# Designing a minibinder against the molybdopterin synthase sulfur carrier subunit

A phenylalanine projecting from a strand is the landmark of this site on the eukaryotic molybdopterin synthase sulfur carrier subunit. Around it lie aliphatic side chains, an acidic loop bearing a tyrosine, and the C-terminal tail.

Target sequence: MDRVKVKLLFFAKSREIVGKKEADFEFASCTTSVSILEKLIEEYPELSVIAENVVLSLNEEYLELDNQELTLQAGDELAIIPPISGG

Starting binder: ENIPDRFFDFLERERPQSKDAALNLLRAFVREHAGEISESDARIQFAMALQAFPQAKREQGGAVTKEELAYMKRELEKIIEELRRLKREHQ

Predicted starting complex, target first:
């Protein structure tokens, strides 16, 4: 099972929570969006405060949270977008 | 300062009450900042706009329907085409 390096991008509240604008992170290339979120919370436990309402965008495309199989490529960009109501 | 974060702040201030209102804010922001916005920025801002209204948690599970998402994506592509046009005019 191949692992690929993905660039994480943190915006607004998620950037404040994590303390950085971007990071590199490895995922299994064959995965699901639910598994991706689970791995993000494992690495960045502080994100758990917004996890129920976070939106993920993969390569600029909205990513629904489900268990459908998807394939990640090295250099993919994953954006973590917090809920708007936190303002 | 990252352009999508500026759009996020704009959305929080404006508090749009519908998907169409959020799209109109995105369109307006793109027009105002075309010289600074990349197509990648605009696509991230679209994802933010999808979150910008009190729609979530509909009794049906809160997800945007496939039909609604298709509509929203078509509007995004119009905004992207407008951005491309504005960049050509700006240059």
């Amino acid at each position: 099972m191949d692992r690929v390096k993905v660039k994480l991008l943190f915006f607004a509240k998620s950037r404040e929570i994590v303390g950085k604008k971007e990071a590199d992170f490895e995922f299994a290339s064959c995965t699901t969006s639910v598994s991706i979120l689970e791995k993000l919370i494992e690495e960045y436990p502080e994100l758990s405060v917004i996890a129920e309402n976070v939106v993920l965008s993969l390569n600029e495309e909205y990513l629904e949270l489900d268990n459908q199989e998807l394939t990640l490529q090295a250099g993919d960009e994953l954006a973590i977008i917090p809920p708007i109501s936190g303002g | 300062e990252n352009i999508p974060d500026r759009f996020f702040d704009f959305l929080e201030r404006e508090r749009p009450q519908s998907k169409d209102a959020a799209l109109n804010l995105l369109r307006a922001f793109v027009r105002e900042h075309a010289g600074e916005i990349s197509e990648s920025d605009a696509r991230i801002q679209f994802a933010m706009a999808l979150q910008a209204f009190p729609q979530a948690k509909r009794e049906q599970g809160g997800a945007v329907t496939k039909e609604e998402l298709a509509y929203m994506k078509r509007e995004l592509e119009k905004i992207i085409e407008e951005l491309r046009r504005l960049k050509r005019e700006h240059q």

All structures and outcomes here are computational estimates based on predicted interfaces, and none has been measured.

The binder is a helical protein of 91 residues. Its helix 1 lies against target F11, A12 and the tail around I84, while helix 3 crosses target F11, I81, V55 and Y62. Each step mutates the best design so far, called the template, and is compared with it.

## Step 1: P54R

Binder P54 sits in helix 3 and makes no consistent contact with the target. With arginine here, the design is far superior by the score and becomes the template.

R54 only grazes target V55 and Y62, but nearby, binder Q51 now rests on target I81, and binder A52 and Q55 engage target I84. Binder K73 loses its salt bridge to target E61. Proline distorts helices, so removing it probably lets this stretch settle against the target.

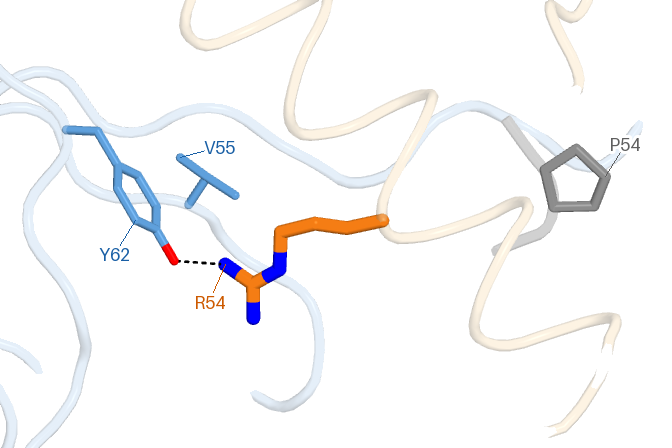
P54R near target V55 and Y62, with the old binder laid onto the new pose, the old side chain gray, the new one orange and target residues blue. Each close-up shows one of several predicted models, with close polar atoms joined by dashes; a bond that most other predictions lack is treated as absent in the text.

## Step 2: Q55N

Binder Q55, in helix 3, lies against target I84 and hydrogen-bonds to its backbone. The shorter amide is inferior by the score, so glutamine stays.

N55 merely brushes target I84 and G86, and the hydrogen bond is gone. Glutamine's extra methylene seems necessary to reach the tail.

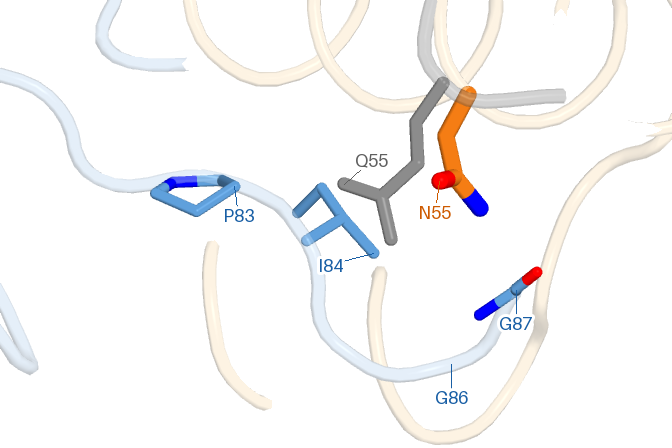
Q55N beside target P83, I84, G86 and G87.

## Step 3: M48Y

From helix 3, binder M48 covers target F11 and I81. By the score, tyrosine is far inferior, and the template is unchanged.

Y48 touches the same pair, but binder P4, S40 and Q51 lose their packing on target F11, E60 and I81, respectively. The rigid ring probably disturbs a fit that flexible methionine accommodates.

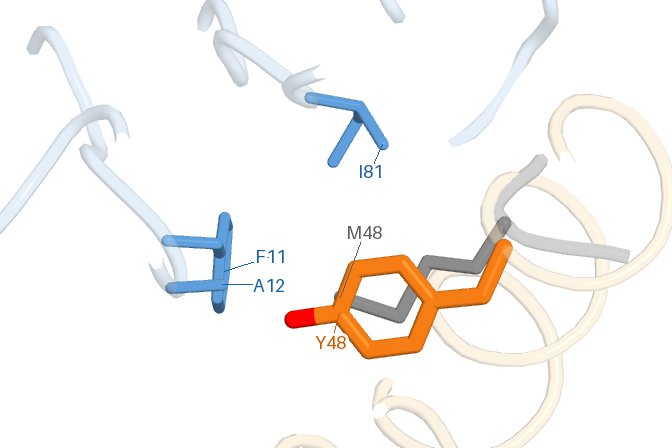
M48Y with target F11, A12 and I81.

## Step 4: M48H

Histidine now replaces the same methionine over target F11 and I81. The result is inferior by the score, and M48 remains.

H48 keeps both partners, yet binder Q51 loses its hydrogen bond to target P82, and binder L11 and A52 come away from target I84. Both rings tried here loosen neighboring contacts, suggesting that the spot prefers a pliable, nonpolar chain.

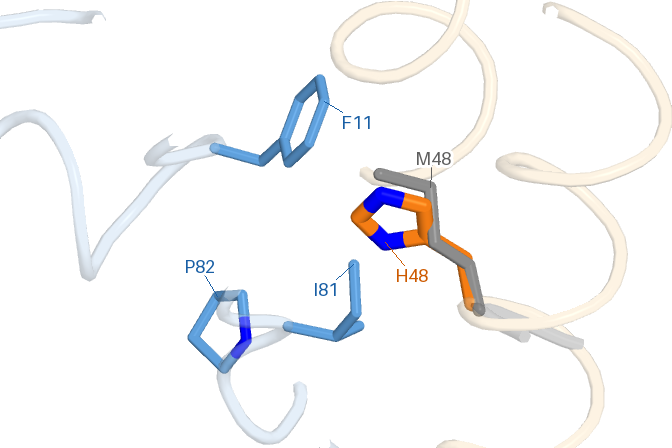
M48H with target F11, I81 and P82.

## Step 5: A47L

Binder A47, in helix 3, hardly reaches target V55, S57 and I81. Leucine proves superior by the score and joins P54R in the template.

L47 settles against target S57 and Y62, although binder S40 stops packing against target E60. The larger hydrophobic side chain likely fills space that alanine leaves empty.

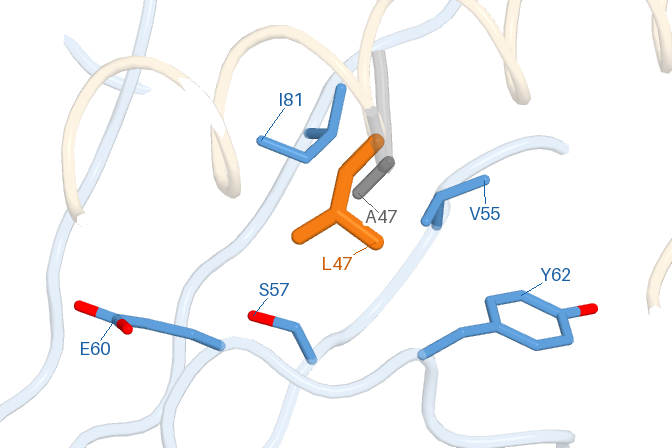
A47L among target V55, S57, E60, Y62 and I81.

## Step 6: E12F

In helix 1, binder E12 touches target I84 and hydrogen-bonds to both the backbone and side chain of target S85. The mutant is inferior by the score and is set aside.

F12 lies along target I84, S85 and G86 but cannot make those hydrogen bonds. A serine and a glycine offer little hydrophobic surface, so the added packing is probably poor compensation.

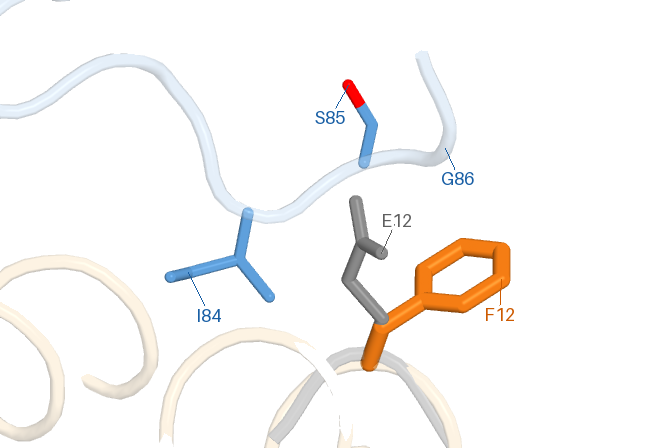
E12F along target I84, S85 and G86.

## Step 7: Q51Y

Binder Q51, in helix 3, hydrogen-bonds to the backbone of target N53, I81 and P82, and also touches V55 and P83. Tyrosine makes the design far inferior by the score and is not kept.

Y51 contacts target V55, Y62 and I81 and bonds to the backbone of target L56 instead. An amide can donate and accept through separate atoms, and a hydroxyl on a bulky ring apparently cannot replace that bridge between target segments.

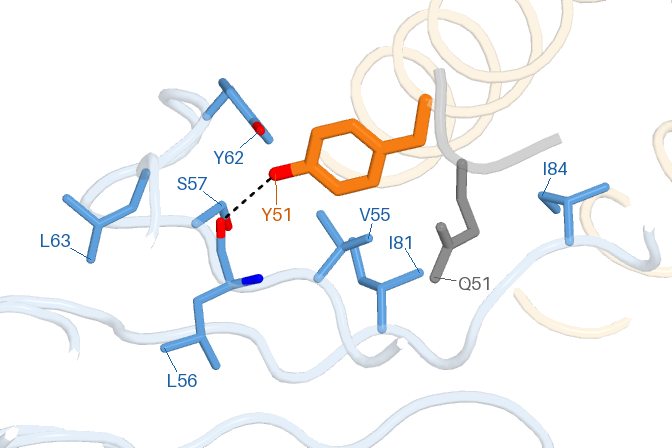
Q51Y with target V55, L56, Y62 and I81 among the surrounding residues.

## Step 8: L11M

Binder L11, in helix 1, leans on target I84. The score is about level with methionine, so the template keeps leucine.

M11 only skims I84, while binder E12 gains a salt bridge to target K13 and the packing of helix 3 shifts. These gains and losses may cancel.

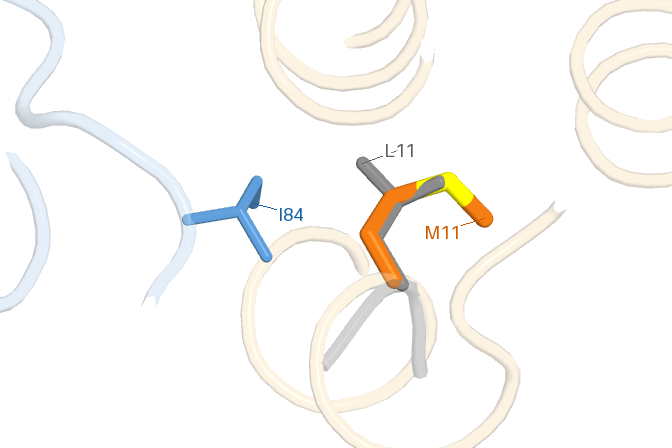
L11M next to target I84.

## Step 9: R15H

The binder's R15, in a loop, hydrogen-bonds to the backbone of target S85. Histidine is comparable by the score and is not adopted.

H15 gives up that bond and rests against target G86. Either the bond contributes little or the new contact offsets its loss.

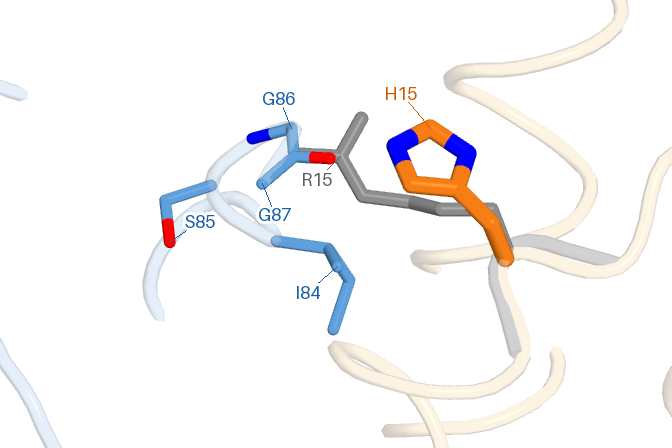
Binder R15H beside target I84, S85, G86 and G87.

## Step 10: D5M/R15S

Binder D5, in helix 1, bonds to the backbone of target A12 and forms a salt bridge with the target's R15. The binder's own R15 bonds to target S85. The double mutant is inferior by the score, and neither change is carried forward.

M5 contacts target F11 and A12 without either polar interaction, and S15 has no lasting partner. Binder E12 also loses its bonds to target S85. The lost polar contacts are a likely cause, but the effects of the two mutations cannot be separated.

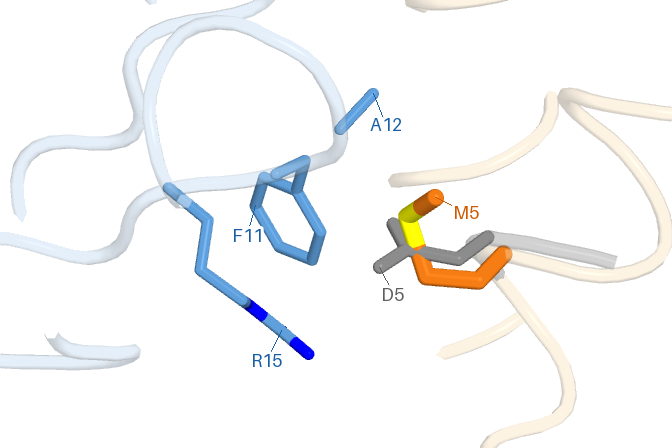
D5M with target F11, A12 and R15.

## Step 11: L47F

Binder L47 rests on target S57 and Y62. Phenylalanine roughly ties with it by the score, leaving leucine in place.

F47 spreads across target V55, S57, E60, E61, Y62 and I81. Meanwhile, binder M48 and Q51 lose packing on target I81, and binder Q55 loses its bond to target I84. The ring appears to gain contact at its neighbors' expense.

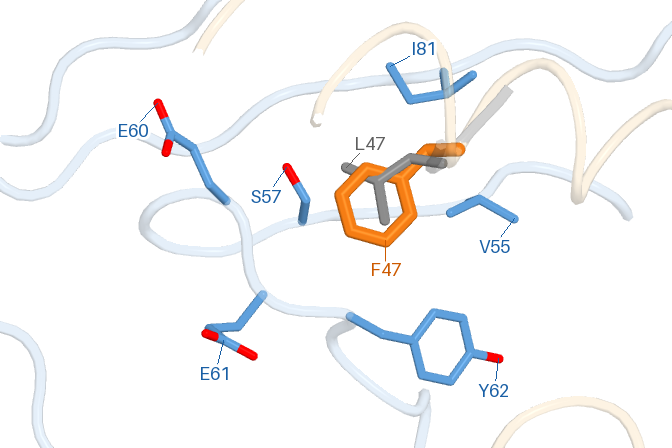
L47F among target V55, S57, E60, E61, Y62 and I81.

## Step 12: P4K/I44V

Binder P4 in helix 1 and I44 in helix 3 both lie against target F11. Changed together, they give a design that is inferior by the score, so the template stands.

K4 and V44 still touch that ring, but binder M48 loses packing on target I81, as does binder R58 on target N53. These contacts do not reveal which mutation is responsible.

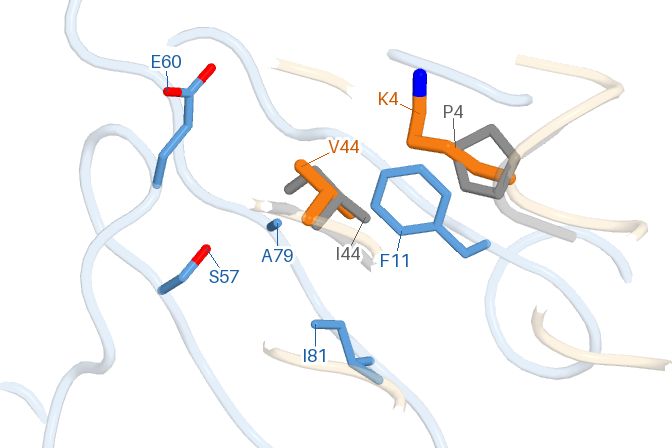
P4K/I44V with target F11, S57, E60, A79 and I81.

## Step 13: L50F/Q51N

In helix 3, binder L50 touches target Y62, while Q51 bridges the backbone of target N53, I81 and P82. This pair is superior by the score, and both mutations enter the template.

F50 covers target V55 as well as Y62. N51 keeps the backbone hydrogen bonds with less packing, and binder R54 gains a bond to the backbone of target V54. Broader hydrophobic cover beside a more compact amide may improve the fit, though neither mutation is tested alone.

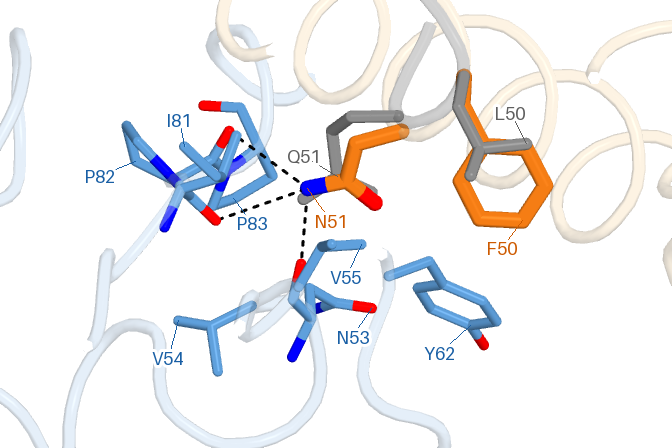
L50F/Q51N with target N53, V54, V55, Y62, I81, P82 and P83.

## Step 14: L11F

In this template, binder L11 makes only glancing contact with target I84. Phenylalanine is inferior by the score and is dropped.

The new ring finds no stable target contact, and binder E12 loses its packing on target S85. The extra bulk may unsettle helix 1 near the tail, but the contacts offer only a weak explanation.

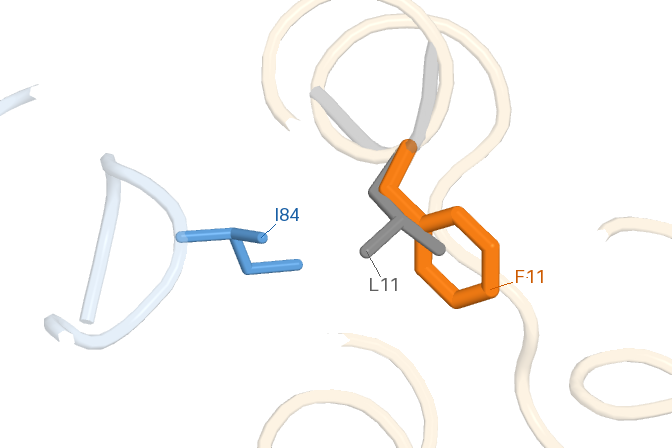
Binder L11F near target I84.

## Step 15: R54K

Binder R54 now hydrogen-bonds to the backbone of target N53 and V54. By the score, lysine is about equivalent, and arginine stays.

K54 lacks those bonds and just brushes target V55 and Y62. This supports the inference that the large gain in step 1 owes more to removing proline than to arginine's particular contacts, although a role for positive charge remains possible.

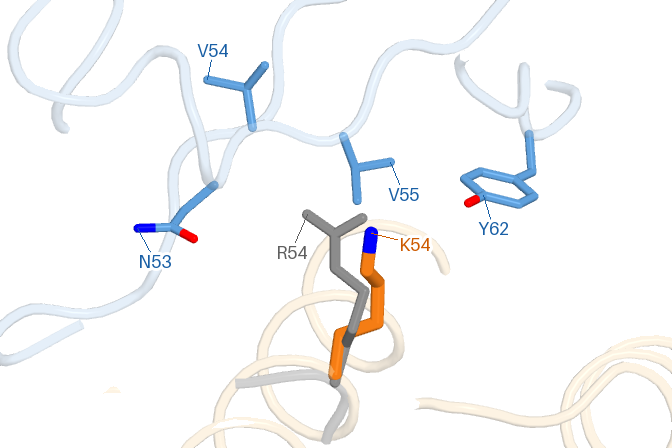
R54K near target N53, V54, V55 and Y62.

## Step 16: R58A

Further along helix 3, binder R58 hydrogen-bonds to target N53 and the backbone of target E52. Trimming it to alanine leaves the score essentially unchanged, and the template retains R58.

A58 makes no persistent contact, and binder R54 also loses its bond to target N53. Such bonds may add little because water can satisfy the same groups.

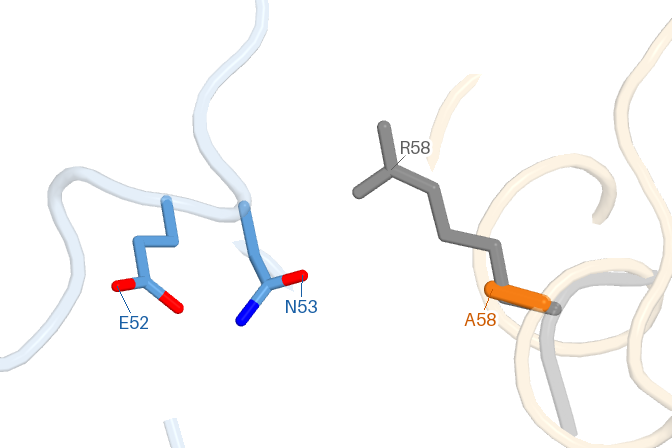
R58A beside target E52 and N53.

## Step 17: I44V

Binder I44, which touches target F11, is now mutated alone. Valine is on a par by the score and is not carried forward.

V44 keeps the contact and nothing else changes, so the missing methyl seems dispensable. That points toward P4K, or the combination, as the liability in step 12, although the template has changed since then.

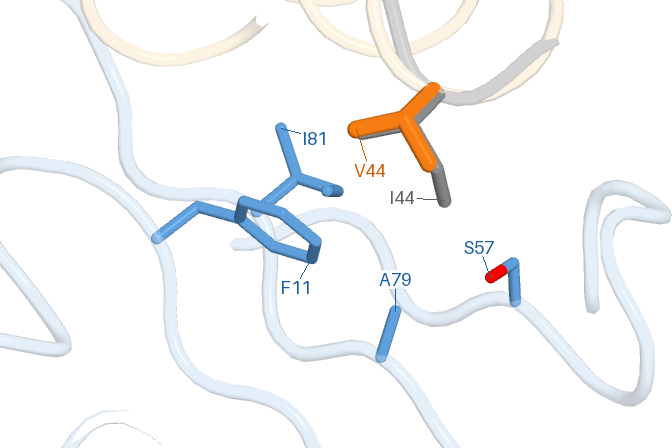
I44V with target F11, S57, A79 and I81.

## Step 18: P4V

Binder P4 meets target F11 from helix 1. The valine variant is similar by the score, so proline remains.

V4 sits against the same ring, with other contacts undisturbed. A compact nonpolar side chain appears sufficient here.

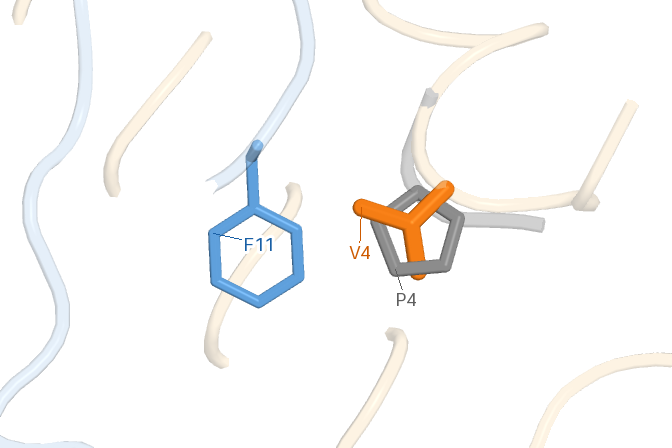
P4V against target F11.

## Step 19: L47K

Binder L47 now lies against target V55 and Y62, close to the acidic loop. Lysine is far inferior by the score, and leucine is retained.

K47 shifts to target S57, E60 and E61 and bonds to the E60 backbone. Binder R43 gains a salt bridge to target E60, while binder L69 loses contact with target Y62. The new polar contacts probably cannot repay the lost hydrophobic packing and the cost of partly burying a charge.

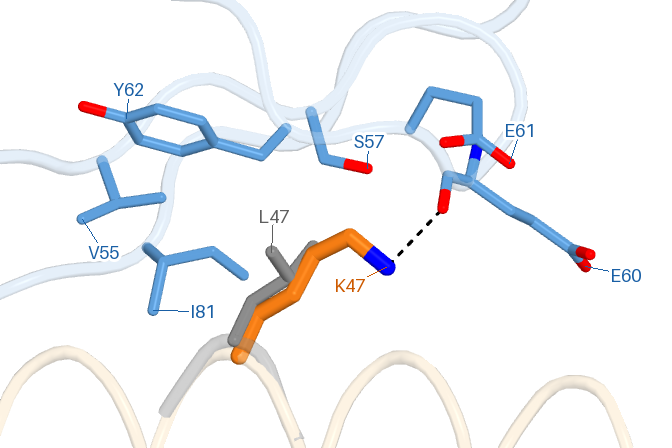
L47K among target V55, S57, E60, E61, Y62 and I81.

## The resulting design: A47L/L50F/Q51N/P54R

The best design overall is the template from step 13, with all its mutations in helix 3. It is far superior to the starting binder by the score, and its interface is predicted with confidence.

Final sequence: ENIPDRFFDFLERERPQSKDAALNLLRAFVREHAGEISESDARIQFLMAFNAFRQAKREQGGAVTKEELAYMKRELEKIIEELRRLKREHQ

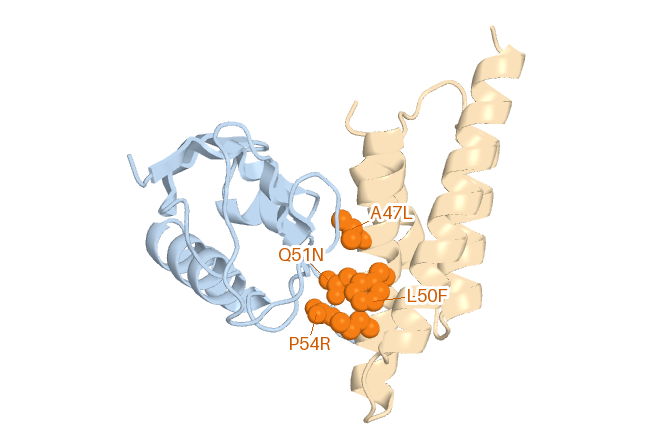
The whole final complex, with the target pale blue, the binder pale orange and side chains that differ from the start as orange spheres.

## What this target wants from a binder

The predictions favor a helix 3 that surrounds a polar anchor with hydrophobic packing. The anchor is an amide at binder position 51, bonded to the backbone of target N53, I81 and P82. Around it, they favor leucine or phenylalanine at 47 over target V55 and Y62, binder F50 paired with N51, and a flexible methionine at 48 over target F11 and I81. Arginine and lysine serve similarly at 54.

Along the target's tail, the favored designs keep binder Q55 and E12 for hydrogen bonds to target I84 and S85. They also retain binder F8 against the tail and D5 paired with target R15, although F8 is never varied and D5 never alone. Binder positions 4 and 44 tolerate valine, 11 methionine, 15 histidine and 58 alanine.

On the binder, the predictions argue against proline at 54, lysine at 47, tyrosine or histidine at 48, tyrosine at 51, a shortened side chain at 55, and phenylalanine at 11 or 12. A larger side chain is worth checking for what it displaces, since broader contact alone does not ensure stronger predicted binding.